# Two helices on a mixed surface: what does this target ask of a binder?

How do you hold a surface that is greasy in one place and charged in the next? That is the problem here. The target site joins helices, a strand and loops, and it mixes oily side chains with acidic and basic ones. A binder has to bury the oil, answer the charges and avoid setting like against like.

The target is a DUF1002 domain-containing protein from *Streptococcus agalactiae*, possibly shown as one domain only. The binder is an 88-residue minibinder that meets it with two helices. Every structure here is a model, and every outcome is a computed shift in binding that nobody has measured.

Target sequence: MSFKKKILMSGLVLASLSLPGHALAESQVQSVIDESYVQPDYVLGYSLSDSQKQETLNLLNYQEGKDTNLKTLDTSHYAKIMDVADHSSLKLYSSVKIEKLGASKTLTVSILTPENITKVTEDMYRNAAVTLGIQHATIEVASPIPVTGESALAGIYYSLEENGAQVSDESKGLAQEELNALWAPLKTSSSC

Starting binder sequence: MSEENKEIIEELKEMIKELEKDLRAFKRLYERAKELARFYRRNPKNDKNAKRKAKKMERIARRLKKRIKELKKEIKELRKKLRELKEQ

Computed backbone of the complex, before any changes:
Amino acid sequence: MSFKKKILMSGLVLASLSLPGHALAESQVQSVIDESYVQPDYVLGYSLSDSQKQETLNLLNYQEGKDTNLKTLDTSHYAKIMDVADHSSLKLYSSVKIEKLGASKTLTVSILTPENITKVTEDMYRNAAVTLGIQHATIEVASPIPVTGESALAGIYYSLEENGAQVSDESKGLAQEELNALWAPLKTSSSC
Amino acid sequence: MSEENKEIIEELKEMIKELEKDLRAFKRLYERAKELARFYRRNPKNDKNAKRKAKKMERIARRLKKRIKELKKEIKELRKKLRELKEQ
Repeated sequence: MSFKKKILMSGLVLASLSLPGHALAESQVQSVIDESYVQPDYVLGYSLSDSQKQETLNLLNYQEGKDTNLKTLDTSHYAKIMDVADHSSLKLYSSVKIEKLGASKTLTVSILTPENITKVTEDMYRNAAVTLGIQHATIEVASPIPVTGESALAGIYYSLEENGAQVSDESKGLAQEELNALWAPLKTSSSC
Repeated sequence: MSEENKEIIEELKEMIKELEKDLRAFKRLYERAKELARFYRRNPKNDKNAKRKAKKMERIARRLKKRIKELKKEIKELRKKLRELKEQ
């Protein structure tokens, strides 16, 4: 095993660089990402039509025949995650792709359709991801129509839980609280 | 300088660059949280919830400040290691 592989494998490489007692301990969430997100995980909103689903998958660069991890976030899981009332009139369009990055990388967050994510910013998605325990991964958000972006946030959590991560209710609540509080005053008087 | 050290140096430079991007993002959110706290503090008579909202934004700002401090510490430690490797 070459020394390069040791450097690229994990945050343990940082500890081996003589940072005793320092290295950011790998979170349990990041351990799940390292094990389960070698292939990207795609979470699509429940409300996407068939054509919107295909458009969203194209935006997220879903590779038919190669990518196998595709999920749909339904209203019941969304409502539970976001602590809101569940009803079939909930509209879930914003969708997310999560993929592992090596330990020498950090968290890369991109809104691929910025004109269609009208409230949540990349900084806000990044902060939420860090609060949930994500340390090095790619997170990409897309929507085929203008939406606020909350479905994609719930999609991150849903992906983590479905892959066996144990995100505490405290971390989930903090991530949502920070998102909602930082979001509200960005509205101009003209925003709906 | 060994070939092995050159590769480690380049990985450290890349990691520091990425962490500095994260640091700037958290600083932007921190400044926004502070701005909101000041806004709510200035308008207490017009919104009976203004004091509660200001305290919430101050709490969020403190969490963001802690993340910024931890990230600065990590960057500082990586820069120290980078200097040590360059001196070899």

The starting binder is the first working design. Each round mutates it, and a mutation is kept only if predicted binding improves.

## Round 1: A25->R with R67->K

On the binder's helix 1, A25 packs against the target's R126. On helix 2, R67 hydrogen-bonds to the target's N127 and T131, packs on T131 and forms a salt bridge with E178. What happens if A25 becomes a large cation while R67 becomes a different one?

Result: a large predicted loss, so the working design stands. The model settles on no reliable placement, so there are no new contacts to read. One likely factor is that R25 brings positive charge towards the target's R126, but the pair can't be separated.

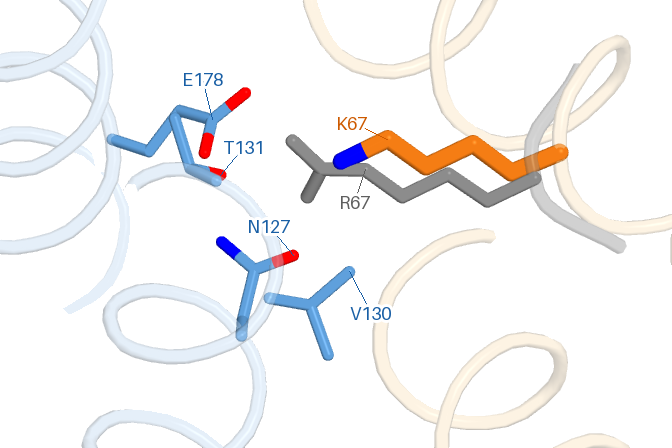
Close-up of R67->K laid onto the earlier design's pose, with the old side chain in gray, the new one in orange and the target's N127, V130, T131 and E178 in blue. Dashes in these pictures mark polar contacts in a single prediction; the discussion ignores those that don't recur across predictions.

## Round 2: E14->D

Binder residue E14, on helix 1, only grazes the target's K105. Does shortening the acid by one carbon matter?

Result: predicted binding is essentially unchanged, and the mutation is not kept. D14 makes no lasting contact. Elsewhere, the binder's M15 loses its packing on the target's L14, and R67 loses its salt bridge with E178. The original touch was probably too slight to count for much; why the other losses cost so little is unclear.

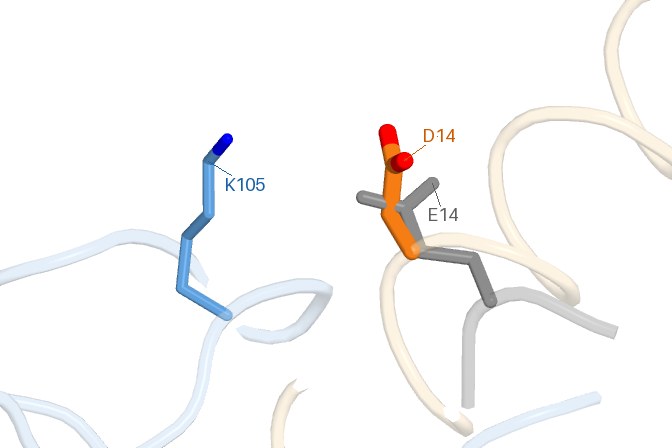
Close-up of E14->D with the target's K105.

## Round 3: I60->F with E74->M

On helix 2, the binder's I60 packs on the target's E178 and L182, while E74 lightly brushes H22 and L24. Would a bigger, aromatic side chain at 60 and a greasy one at 74 grip better?

Result: predicted affinity is lower, and the working design is retained. No dependable pose emerges, so the new side chains' contacts are unknown. Phenylalanine may be too bulky for the space isoleucine fills, though M74 could equally be at fault.

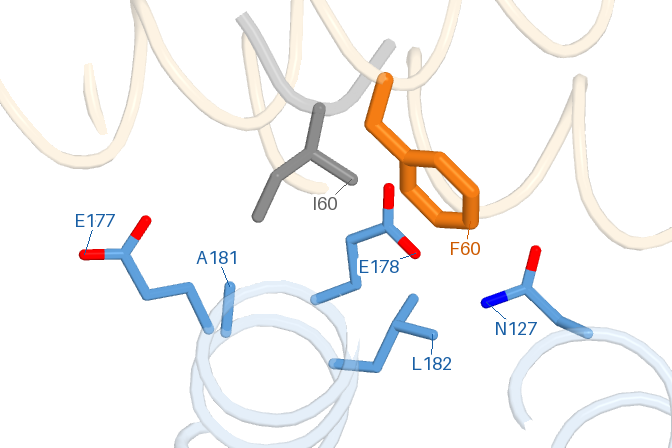
Close-up of I60->F with the target's N127, E177, E178, A181 and L182.

## Round 4: L19->Q with M57->F

Binder residue L19, on helix 1, packs on the target's T106. M57, on helix 2, packs on A181 and L182. Can one spot turn polar while the other turns aromatic?

Result: this pair is expected to hurt binding, and neither mutation is carried forward. Again the model gives no trustworthy placement. Q19 likely gives up some greasy contact, but the share owed to F57 can't be told.

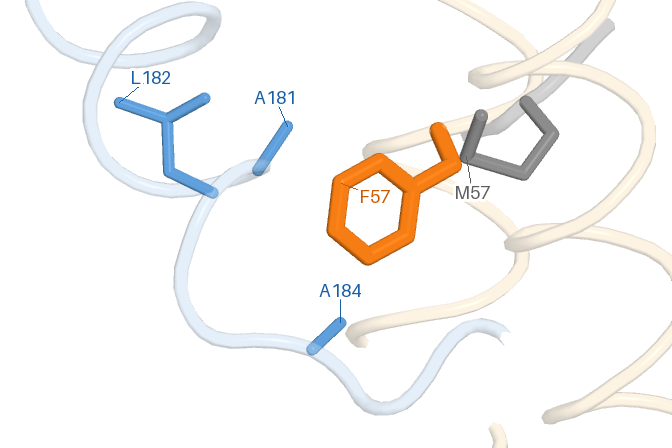
Close-up of M57->F with the target's A181, L182 and A184.

## Round 5: L29->K

The binder's L29 sits on helix 1 and packs on the target's D123 and N127. With an acid so near, could a lysine do better than a leucine?

Result: no, a predicted loss, and L29 stays. The variant's pose is too uncertain to show whether K29 ever meets D123. The likely reason is that a charged chain is a poor substitute for a greasy one in a packed position.

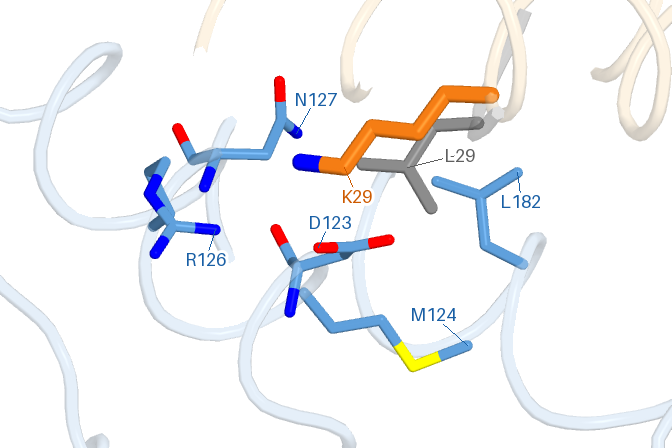
Close-up of L29->K laid onto the earlier design's pose, with the target's D123, M124, R126, N127 and L182.

## Round 6: A25->K with E77->D

Back to A25, the small helix 1 residue against the target's R126. This time it becomes lysine, while E77 on helix 2, which just reaches the target's L19, is shortened to aspartate. What would you expect?

Result: predicted binding is much reduced, and the working design does not change. No confident arrangement is found. Positive charge near R126 is again a plausible cause, and again a second mutation clouds the verdict.

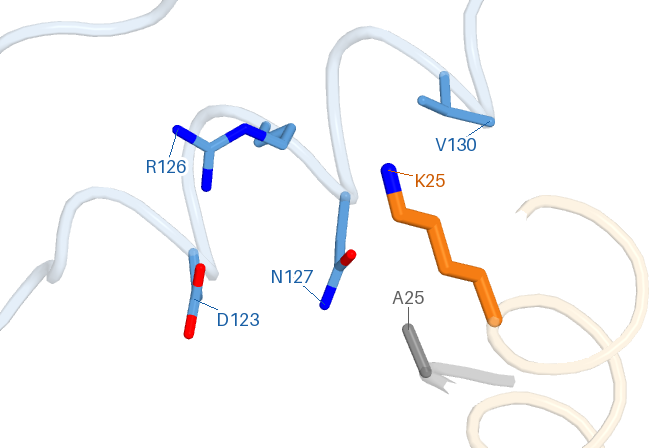
Close-up of A25->K with the target's D123, R126, N127 and V130.

## Round 7: R32->Y with R67->Y

Two binder arginines become tyrosines. R32, on helix 1, packs on the target's L182, and its side chain hydrogen-bonds to that residue's backbone. R67, on helix 2, holds N127, T131 and E178. Can an aromatic ring with a hydroxyl replace an arginine?

Result: a large predicted loss, and both arginines remain. The complex can't be placed with confidence. Tyrosine carries no positive charge to offer E178, which may explain part of it, but the two sites were not tested apart.

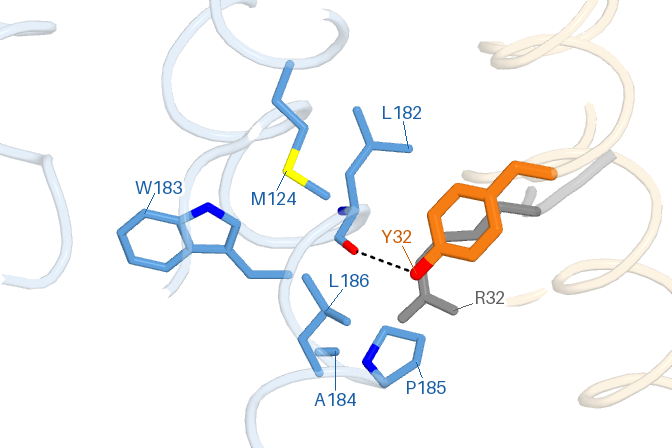
Close-up of R32->Y with the target's M124, L182, W183, A184, P185 and L186.

## Round 8: D22->N

The binder's D22, on helix 1, forms a salt bridge with the target's R126. Asparagine is almost the same shape but has no charge. Is the charge essential?

Result: predicted affinity is much higher, and N22 enters the working design. N22 still hydrogen-bonds to R126 and packs on it, and its side chain also hydrogen-bonds to the backbone of the target's L107. M15 loses its packing on L14. The neutral amide probably suits this spot because it can serve both partners.

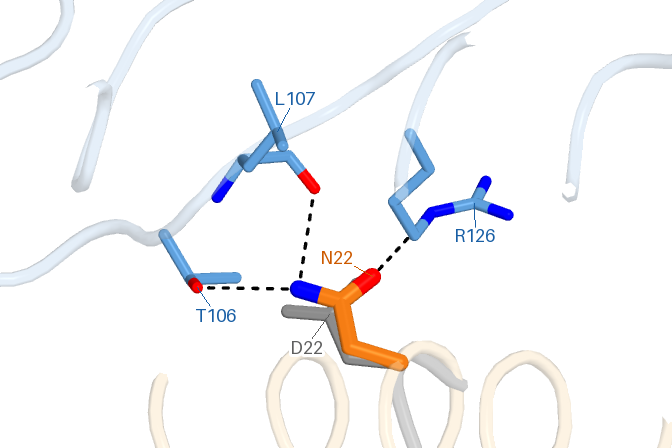
Close-up of D22->N with the target's T106, L107 and R126.

## Round 9: K21->L

Next door on helix 1, the binder's K21 has no steady contact with the target. Is such a position free to turn greasy?

Result: predicted binding is reduced, so K21 is kept. L21 makes no steady contact either, so the contacts do not explain the drop.

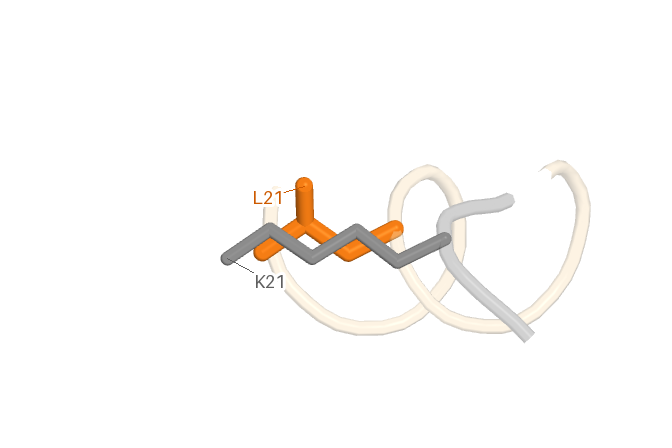
Close-up of K21->L, where no target residue is close enough to be drawn.

## Round 10: M57->S with K81->E

Both binder positions are on helix 2. In the current model M57 packs on the target's A181, and K81 touches nothing steadily. One becomes small and polar, the other swaps its charge. Does giving up methionine's contact cost anything?

Result: predicted binding is improved, and both mutations join the working design. S57 has no steady contact, E81 now packs on the target's F3, and the whole pose shifts. The new contact at 81 may help, but the gain belongs to the pair.

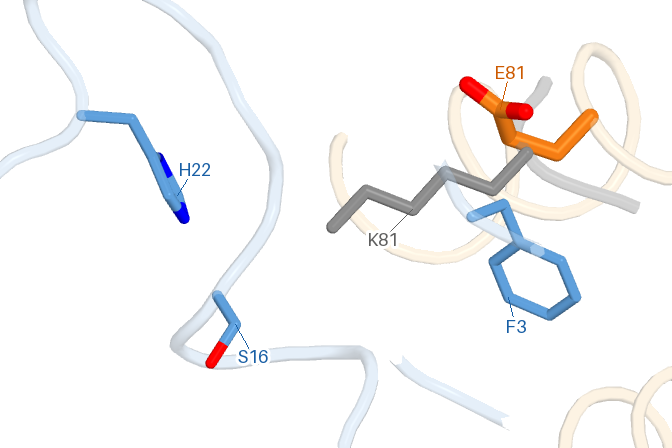
Close-up of K81->E with the target's F3, S16 and H22.

## Round 11: E14->T

E14 returns, now without any steady target contact. What if it loses its charge altogether?

Result: no real change is predicted, and E14 stays. T14 also lacks a steady contact, although the pose moves. A position so loosely engaged likely has little say.

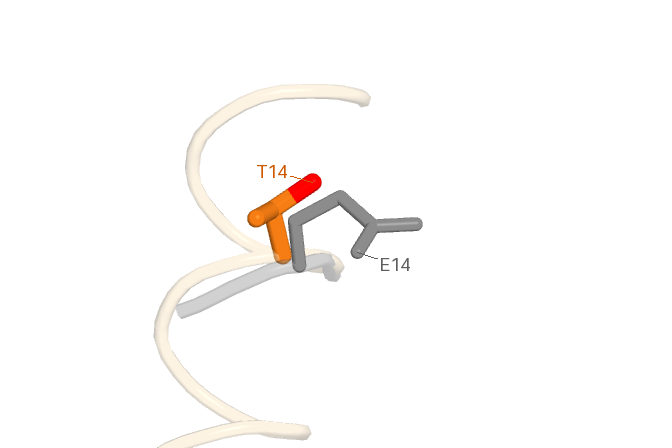
Close-up of E14->T, where no target residue is close enough to be drawn.

## Round 12: L36->F with L64->F

The binder's L36, on helix 1, packs on the target's L182 and L186. L64, on helix 2, barely reaches N127. Do two larger rings mean a better grip?

Result: a large predicted loss, so both leucines stay. Yet contacts are gained: F36 packs on L182, W183 and P185, F64 on N127 and L182, R32 on M124, and I60 on A181. In exchange, N22 loses the L107 backbone and R67 its packing on T131. The added bulk may have displaced those better-fitted contacts as the pose shifted.

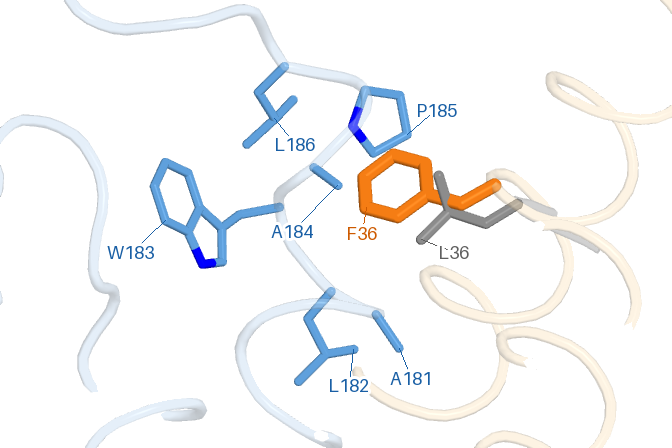
Close-up of L36->F with the target's A181, L182, W183, A184, P185 and L186.

## Round 13: K21->Y

In the current model the binder's K21 lies near the target's R126, like charge beside like. Would a neutral tyrosine relieve that?

Result: predicted affinity stays about level, and K21 remains. Y21 hydrogen-bonds to the target's E122, but L19 loses its packing on T106 as the pose moves. Gain and loss may simply cancel.

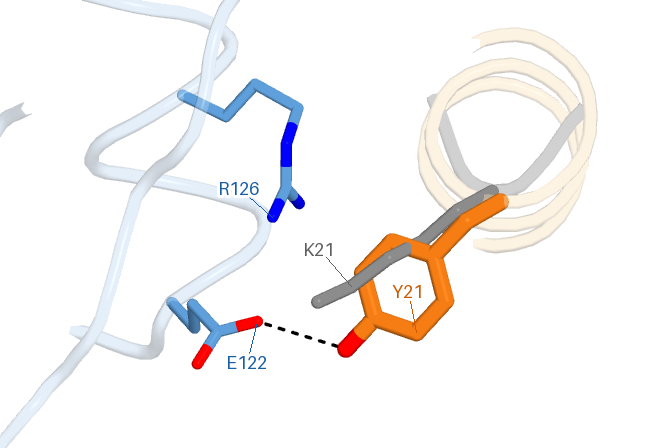
Close-up of K21->Y with the target's E122 and R126.

## Round 14: F26->Y

The binder's F26, on helix 1, packs on the target's R126, N127 and V130. Tyrosine keeps the ring and adds one hydroxyl. Is that a small change?

Result: not here; predicted binding falls steeply, and F26 stays. Y26 keeps N127 and V130 but loses R126. L29 and R32 also lose contacts with L182, and R67 its packing on T131. The extra polar group probably fits poorly in this packed spot.

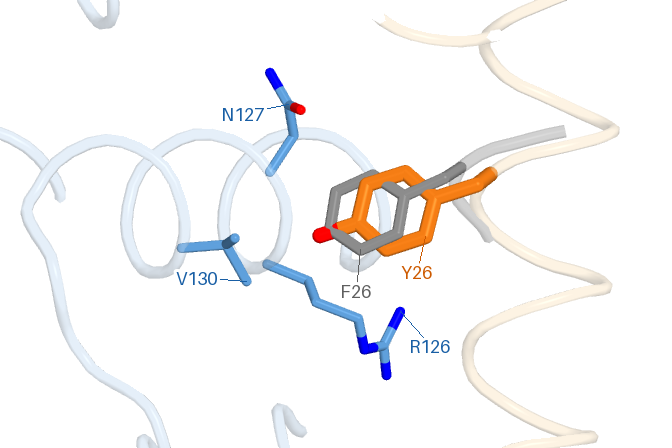
Close-up of F26->Y with the target's R126, N127 and V130.

## Round 15: I8->L with R28->E

On helix 1, the binder's I8 packs on the target's F3 and I7, and R28 forms a salt bridge with D123. What if I8 changes only its branching, while R28 reverses its charge?

Result: the pair is expected to hurt badly, and neither is adopted. L8 has no steady contact, and E28 sits near D123, acid facing acid. N22 also loses the L107 backbone, and R67 its packing on T131. Repulsion at 28 is a likely contributor, though L8 may add to the loss.

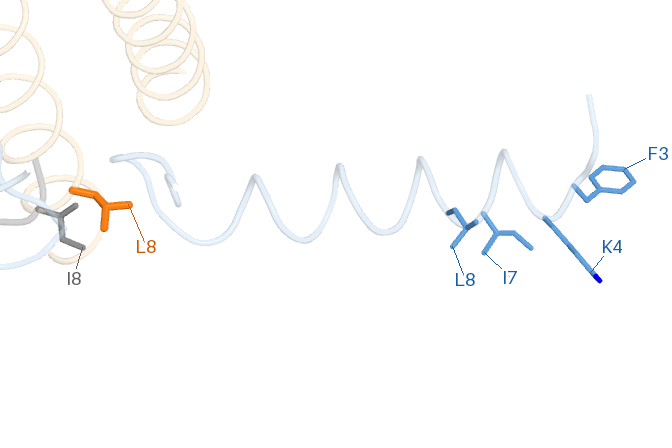
Close-up of I8->L with the target's F3, K4, I7 and L8.

## Where the working design ends up

The best design overall is the one that carries D22->N, M57->S and K81->E. Its predicted affinity is far higher than that of the starting binder.

Final binder sequence: MSEENKEIIEELKEMIKELEKNLRAFKRLYERAKELARFYRRNPKNDKNAKRKAKKSERIARRLKKRIKELKKEIKELRKELRELKEQ

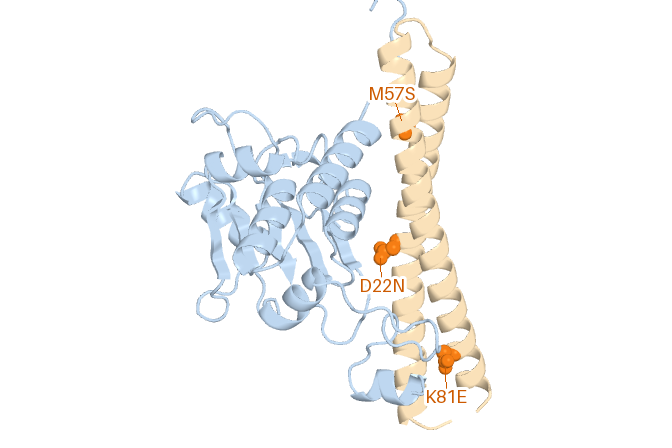
The whole final complex, with the target in pale blue, the binder in pale orange and the side chains that differ from the start as orange spheres.

## What does this target want from a binder?

The predictions favor a greasy stripe on helix 1. F26 and L29 carry it, and single mutations show that neither an added hydroxyl at 26 nor a lysine at 29 is welcome. Keeping I8, L19, L36 and, on helix 2, I60 also looks wise, though each was tested only alongside another mutation.

Around that stripe, the predictions favor arginine at 28, 32 and 67, facing the target's D123, the L182 backbone, and N127 with T131. That evidence too comes from pairs.

Near the target's R126, they favor a neutral amide at 22, the clearest single gain. Position 25 seems to want something small: both cations there came with large losses, each with a partner mutation. S57 and E81 are favored together, with their separate shares unknown.

What should be avoided? Most likely, like charges face to face, and bulk added merely to collect contacts. Position 14 looks tolerant, while 21 accepts tyrosine but not leucine, so a residue without steady contacts is not always free to change.